# Fitting a minibinder to a YbaK domain

A protein surface that mixes charged side chains with nonpolar patches poses a chemical problem: a binder must cover the patches while replacing the water it strips from polar groups. Here that surface belonged to a YbaK/aminoacyl-tRNA synthetase-associated domain-containing protein from Candidatus Thorarchaeota. All structures and binding effects were model predictions, and experiments might show otherwise.

Target sequence: MDNNDLQNYIDENNIEAEILTMRGRVHSVEAASNELGVPPKRFIKTVVFLAKDEVVLAIVNGTDRASSKRIGKAIGILPPKLASPEEAFDLTGFEVGGTPPIAIKNAIVLIDPRVMEMTEVIGGGGTDRHLLRIKSEEIVKDTGAKIVRIRK

Starting binder: DEEEDKEQLDQVIEILKKYADNPKYIHYYLSLFVIYLDDAGFENNKKYKKKLKKFLKRIKSLGGKKVEIFV

Backbone model:
């Protein structure tokens, strides 16, 4: 899945969001912040974690670390491991570096309260050249995410 | 706790080692590595600094664009 599939999802579900096309590949919060002229604190990431029977999407600020221990505690499982690039692609349909905070099925979604402190955030937009501008509340509405501290 | 910090860093290192020849994957996980080093307070740790330097050379040798490092 790519930015076109994400756009179709946004349209089909009437989500208030905008996919941004970047000039080049986005490899860091700092690079994206400089290109858009937007403070680093507005950027989020969707990090894919795995336990045996659970896929967990951890949504945190782009400069925060998602804690395996806190994730496990939040949903009553042993601390999950970070997904490999193939595992993340197979389970989410999106390549790492473009994982969006919405449009992913069959996953437990957790969002850190620090993400909710910002009214509008910028996350993965389906590819490593696209970002998603979306209100933090739209993420919760779409995913039913549990708001719980998962950052270290 | 320090044990969780090292565990998560080691998970990222293992992924970086396995996927070092893919510029897109190495950039993404190197970004996580830098964030995890800073969060754990290990940015000046000799072992992890050496690992970081090695991975940065790998990206440069692949002809990719420079990775910006958060400090």

The 71-residue binder met the target mainly through its first two helices. Each step changed the best design so far, called the reference, and was compared with it. Changed residues always belonged to the binder.

## 1. Position 39

With serine in place of Asp39, predicted binding was higher. In helix 2, aspartate had formed a salt bridge with target Arg65 and touched Lys152, whereas serine simply rested against Arg65. The contacts did not explain the gain, though a small neutral group may cost less to dehydrate. This design became the reference.

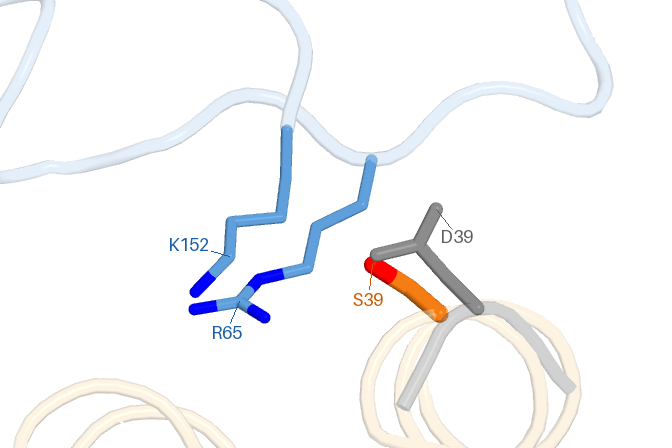
Serine in place of Asp39 near target Arg65 and Lys152, with the old side chain gray, the new one orange and target residues blue. The close-ups each come from a single predicted structure, whose polar contacts are dashed; the text goes by what most predictions agree on, which may be fewer bonds.

## 2. Position 19

Aspartate in place of Tyr19 made modelled binding deteriorate sharply. The helix 1 ring had lain against target Pro85 and Glu86, but aspartate only grazed Pro85. Lost surface and a negative charge near Glu86 probably both hurt.

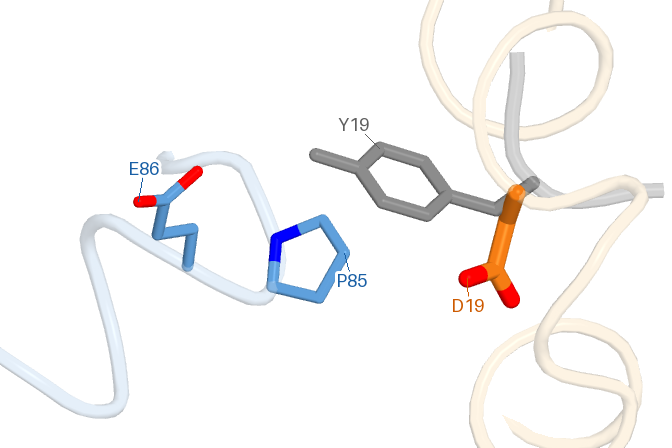
Aspartate in place of Tyr19, beside target Pro85 and Glu86.

## 3. Positions 31 and 35

The effect of valine in place of both Ser31 and Ile35 on computed binding was unfavorable. Either residue at 31 hardly reached target His27. At 35, the shorter valine kept target Thr63 and Asp64 but lost Arg65, a plausible cause that the paired changes could not establish.

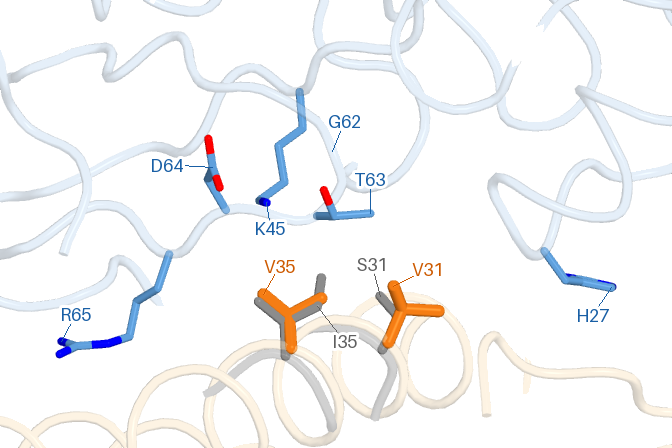
Valine in place of Ser31 and Ile35, near target His27, Thr63, Asp64 and Arg65.

## 4. Positions 4 and 8

The sequence with tryptophan in place of Glu4 and histidine in place of Gln8 was predicted to bind much more loosely. Both original helix 1 residues had hydrogen-bonded along target residues 65 to 69, and Glu4 had paired with target Arg65 and Lys152. The variant could not be placed reliably, so its contacts were unknown.

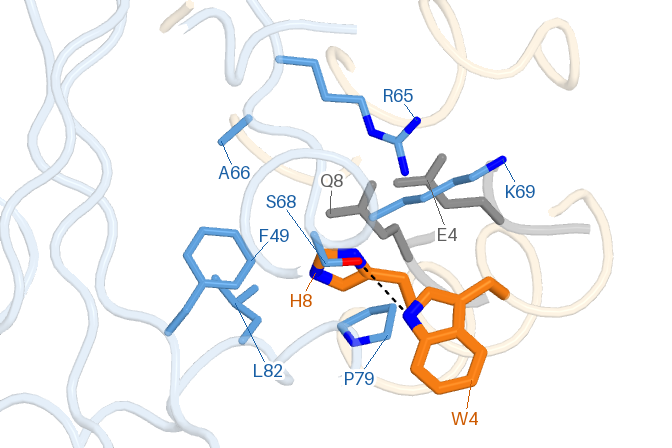
Tryptophan in place of Glu4 and histidine in place of Gln8, near target Arg65, Ala66, Ser68 and Lys69.

## 5. Position 56

The variant with lysine in place of Leu56 had a predicted affinity similar to the reference. Neither side chain, in helix 3, made lasting contact with the target. Leucine was kept.

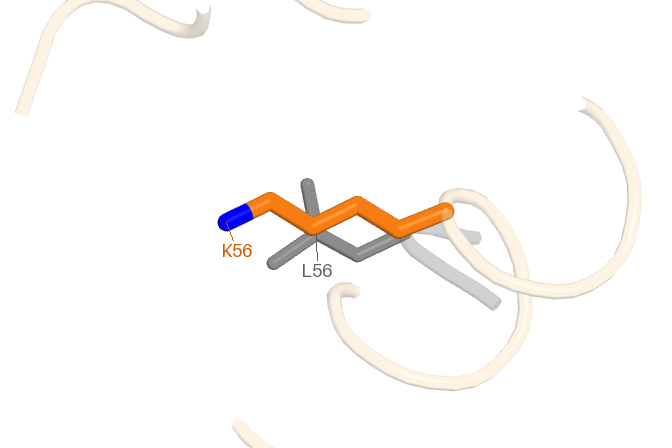
Lysine in place of Leu56, with no target residue near enough to draw.

## 6. Positions 42 and 70

For lysine in place of Phe42 and tyrosine in place of Phe70, predicted binding was higher. Neither loop phenylalanine had steadily touched the target in the reference, nor did Lys42, but Tyr70 settled against target His27 and Ser28. That contact may have helped, although neither change was tested alone. Both entered the reference.

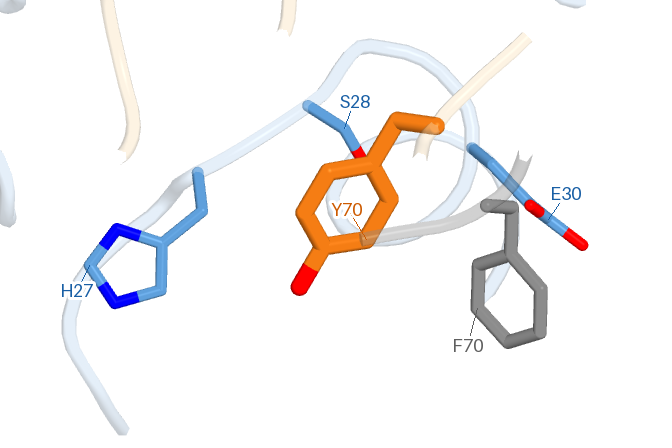
Tyrosine in place of Phe70, near target His27, Ser28 and Glu30.

## 7. Positions 8 and 70

With methionine in place of Gln8 and leucine in place of Tyr70, modelled binding fell steeply. Methionine traded hydrogen bonds to target Arg65 and the Ala66 backbone for nonpolar contact with Phe49 and Leu82. Leu70 lost target Ser28 but kept His27, adding a backbone hydrogen bond. The new contacts apparently did not repay the losses.

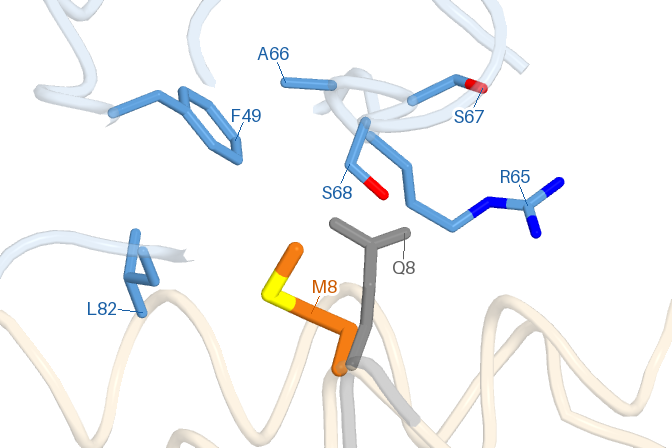
Methionine in place of Gln8, near target Phe49, Arg65, Ala66 and Leu82.

## 8. Positions 5 and 39

Histidine in place of Asp5, with arginine in place of Ser39, had a strongly unfavorable computed effect. Asp5 had formed salt bridges with target Arg65 and Lys152, and Ser39 had hydrogen-bonded to Arg65 in the reference. No trustworthy arrangement emerged, but removing an acid and adding a base here could well have caused repulsion.

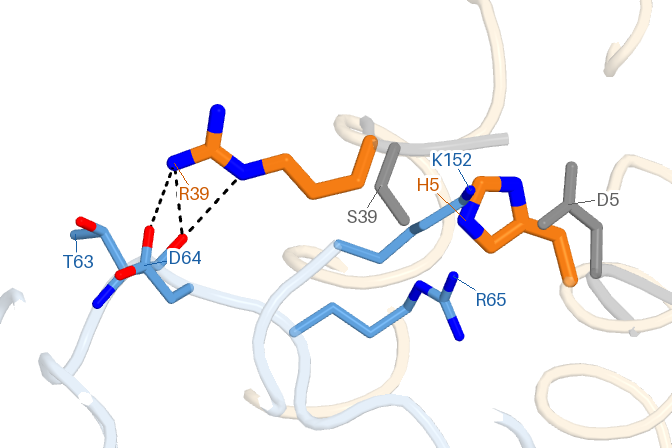
Histidine in place of Asp5 and arginine in place of Ser39, near target Arg65 and Lys152.

## 9. Position 1

The sequence with glutamate in place of Asp1 was predicted to bind more loosely. The terminal aspartate had formed a salt bridge with target Lys69, while glutamate merely brushed Lys152. Since the charge was unchanged, side-chain length seemed to matter.

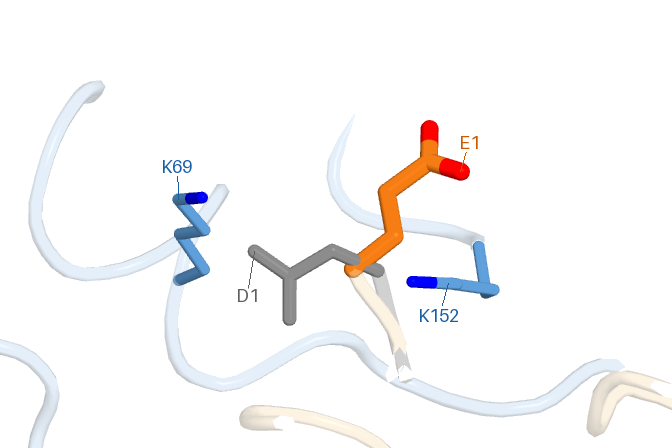
Glutamate in place of Asp1, near target Lys69 and Lys152.

## 10. Positions 4 and 70

The variant with aspartate in place of Glu4 and phenylalanine in place of Tyr70 had lower predicted affinity. The shorter acid paired with target Arg65 instead of Lys152 and lost hydrogen bonds to Ser67 and the backbone of Ser68 and Lys69. Phe70 kept target His27 but lost Ser28. Either change could have been responsible.

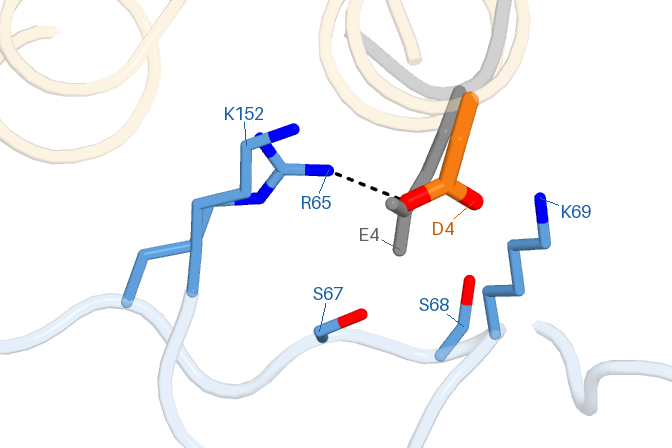
Aspartate in place of Glu4, near target Arg65, Ser67, Ser68, Lys69 and Lys152.

## 11. Position 35

For aspartate in place of Ile35, predicted binding was far lower. Aspartate gained a salt bridge with target Lys45 but gave up isoleucine's fit against Thr63, Asp64 and Arg65, and binder Tyr70 lost target His27. Nonpolar bulk seemed worth more here than an ion pair.

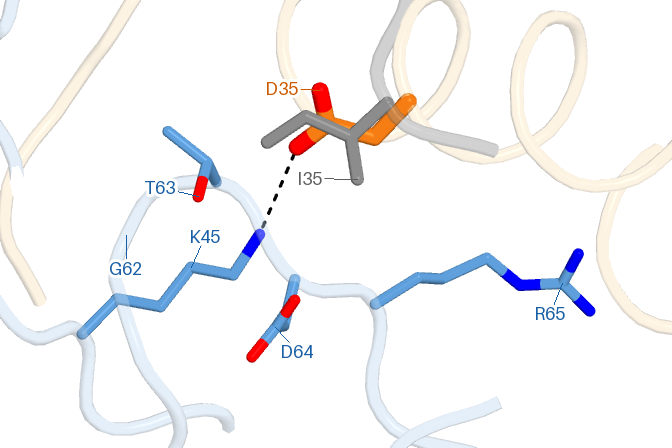
Aspartate in place of Ile35, near target Lys45, Thr63, Asp64 and Arg65.

## 12. Positions 19 and 25

Arginine in place of Tyr19, with phenylalanine in place of Tyr25, made modelled binding deteriorate greatly. Arginine still touched target Pro85 and replaced the hydrogen bond to Glu86 with a salt bridge. Phe25 kept target Pro85 and Val96, while binder Tyr70 lost target His27. Together with step 2, this suggested a preference for a ring at 19, although Phe25 may have contributed.

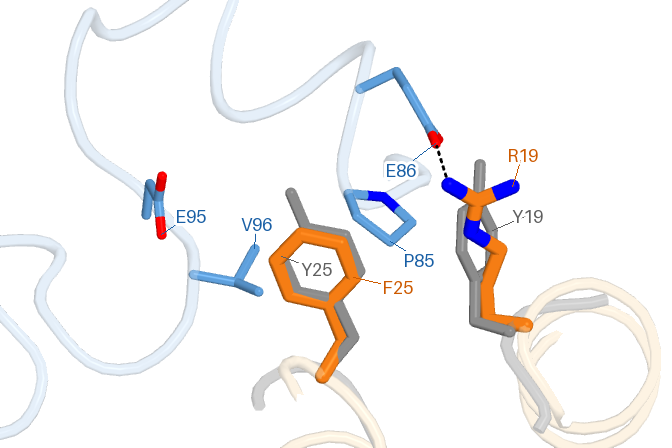
Arginine in place of Tyr19 and phenylalanine in place of Tyr25, near target Pro85, Glu86, Glu95 and Val96.

## 13. Positions 1 and 29

The computed effect of glutamate in place of Asp1 and tryptophan in place of Tyr29 was very unfavorable. Position 1 again lost its salt bridge. In helix 2, tryptophan lost tyrosine's contact with target Val96 and its hydrogen bond to the Ala83 backbone, while binder Ile15 and Leu32 came off target Leu82. Glu1 alone had cost less, so the larger ring probably added damage.

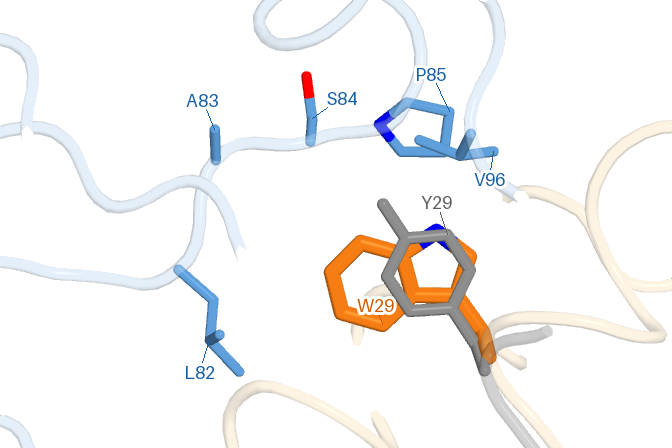
Tryptophan in place of Tyr29, near target Leu82, Ala83, Pro85 and Val96.

## 14. Positions 11 and 59

The sequence with glutamate in place of Gln11 and leucine in place of Ile59 was predicted to bind more tightly. Like glutamine, Glu11 in helix 1 lay against target Lys81 and hydrogen-bonded to the Leu82 backbone. Position 59 in helix 3 had no steady contact, and binder Asp5 lost its bridge to target Lys152. Attraction to Lys81 was conceivable, but the contacts left the gain unexplained. Both changes entered the reference.

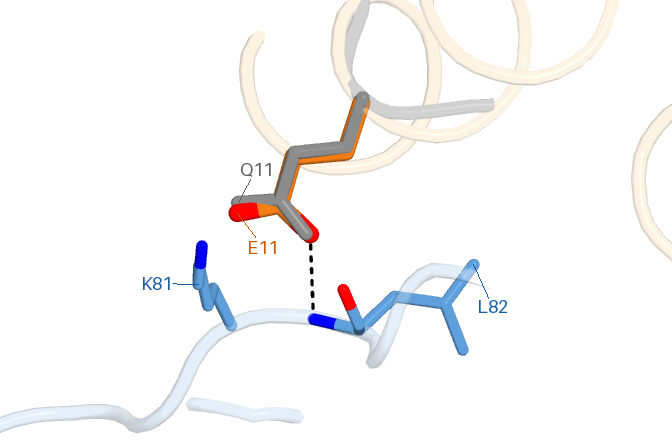
Glutamate in place of Gln11, beside target Lys81 and Leu82.

## 15. Positions 6 and 20

The variant with glutamate in place of Lys6 and proline in place of Ala20 had much lower predicted affinity. Neither position steadily touched the target, yet the binder shifted. Despite new contacts elsewhere, its Val12 and Ile15 left target Leu82, and its Tyr19 lost the hydrogen bond to target Glu86.

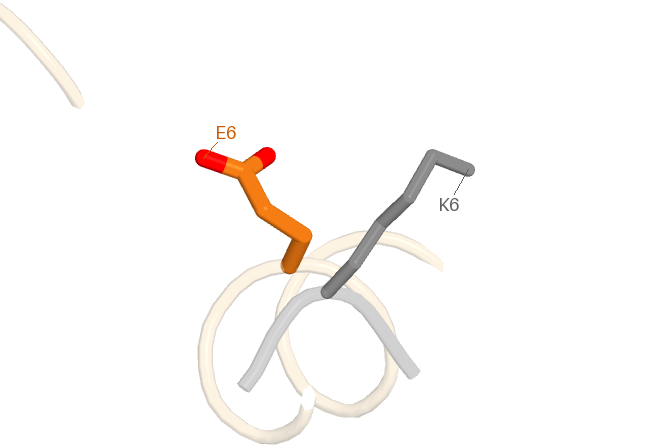
Glutamate in place of Lys6, with no target residue near enough to draw.

## 16. Positions 20 and 56

For proline in place of Ala20 and lysine in place of Leu56, predicted binding was about steady. Neither position held a target contact before or after, and the reference was retained.

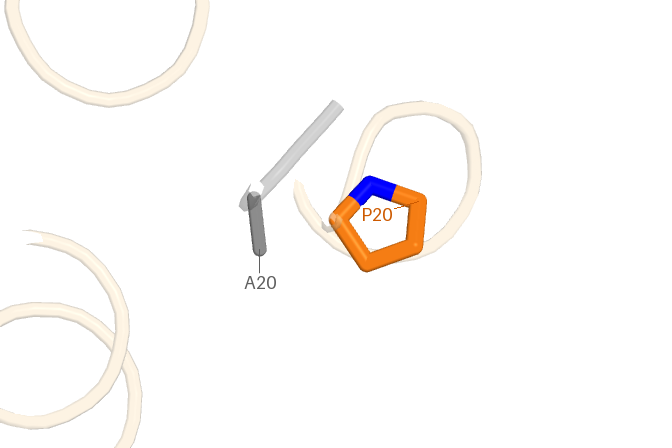
Proline in place of Ala20, with no target residue within drawing range.

## 17. Position 20

With proline in place of Ala20 alone, modelled binding deteriorated sharply. The contacts with target Leu82 and Glu86 lost in step 15 disappeared again. Proline restricts the backbone and may have disturbed the loop after helix 1, but the contacts did not explain its tolerance alongside Lys56.

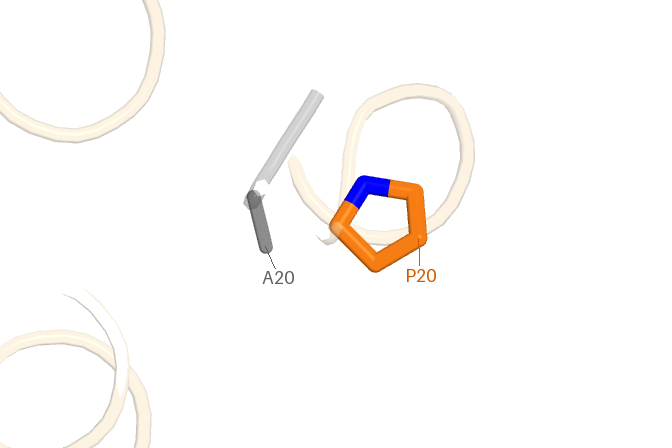
Proline in place of Ala20, with no target residue close enough to show.

## 18. Positions 20 and 38

Proline in place of Ala20, with glutamate in place of Asp38, had a strongly unfavorable computed effect. Neither position engaged the target, but binder Val12, Ile15 and Tyr29 all lost target Leu82. Proline alone had been similarly costly, so little could be inferred about Glu38.

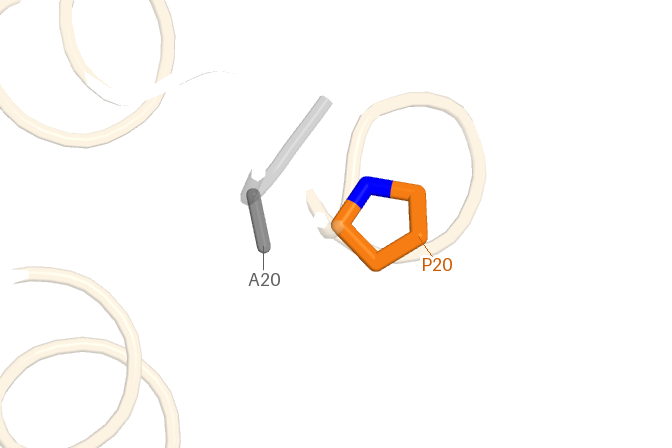
Proline in place of Ala20, with no nearby target residue to draw.

## What the predictions favored

The best design came from step 14 and carried Glu11, Ser39, Lys42, Leu59 and Tyr70. Its predicted binding was far better than at the start, and its interface was confidently modelled.

Final binder: DEEEDKEQLDEVIEILKKYADNPKYIHYYLSLFVIYLDSAGKENNKKYKKKLKKFLKRLKSLGGKKVEIYV

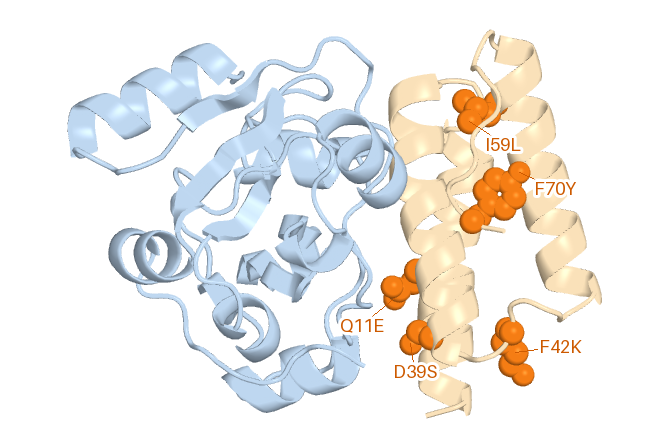
The final complex, with the target pale blue, the binder pale orange and side chains that differ from the start as orange spheres.

At the target's basic stretch around Arg65, Lys69 and Lys152, the predictions favored well-placed polar groups: the binder's Asp1, Glu4, Asp5 and Gln8, with a small neutral serine at 39. Binder Ile35 supplied nonpolar bulk nearby.

Over target Leu82, Pro85 and Val96, they favored the binder's aliphatic Val12, Ile15 and Leu32, which were never varied, and its tyrosines at 19, 25 and 29, which combined ring contact with hydrogen bonds. Support for Glu11 and Tyr70 came only from paired changes, and Tyr70 was not among the final model's steady contacts.

The predictions argued against charge at 19 or 35, a longer acid at 1 and, in most backgrounds, proline at 20. Less certainly, they disfavored tryptophan at 29 and bulky or basic replacements facing target Arg65. A new salt bridge did not appear to compensate for a lost fit.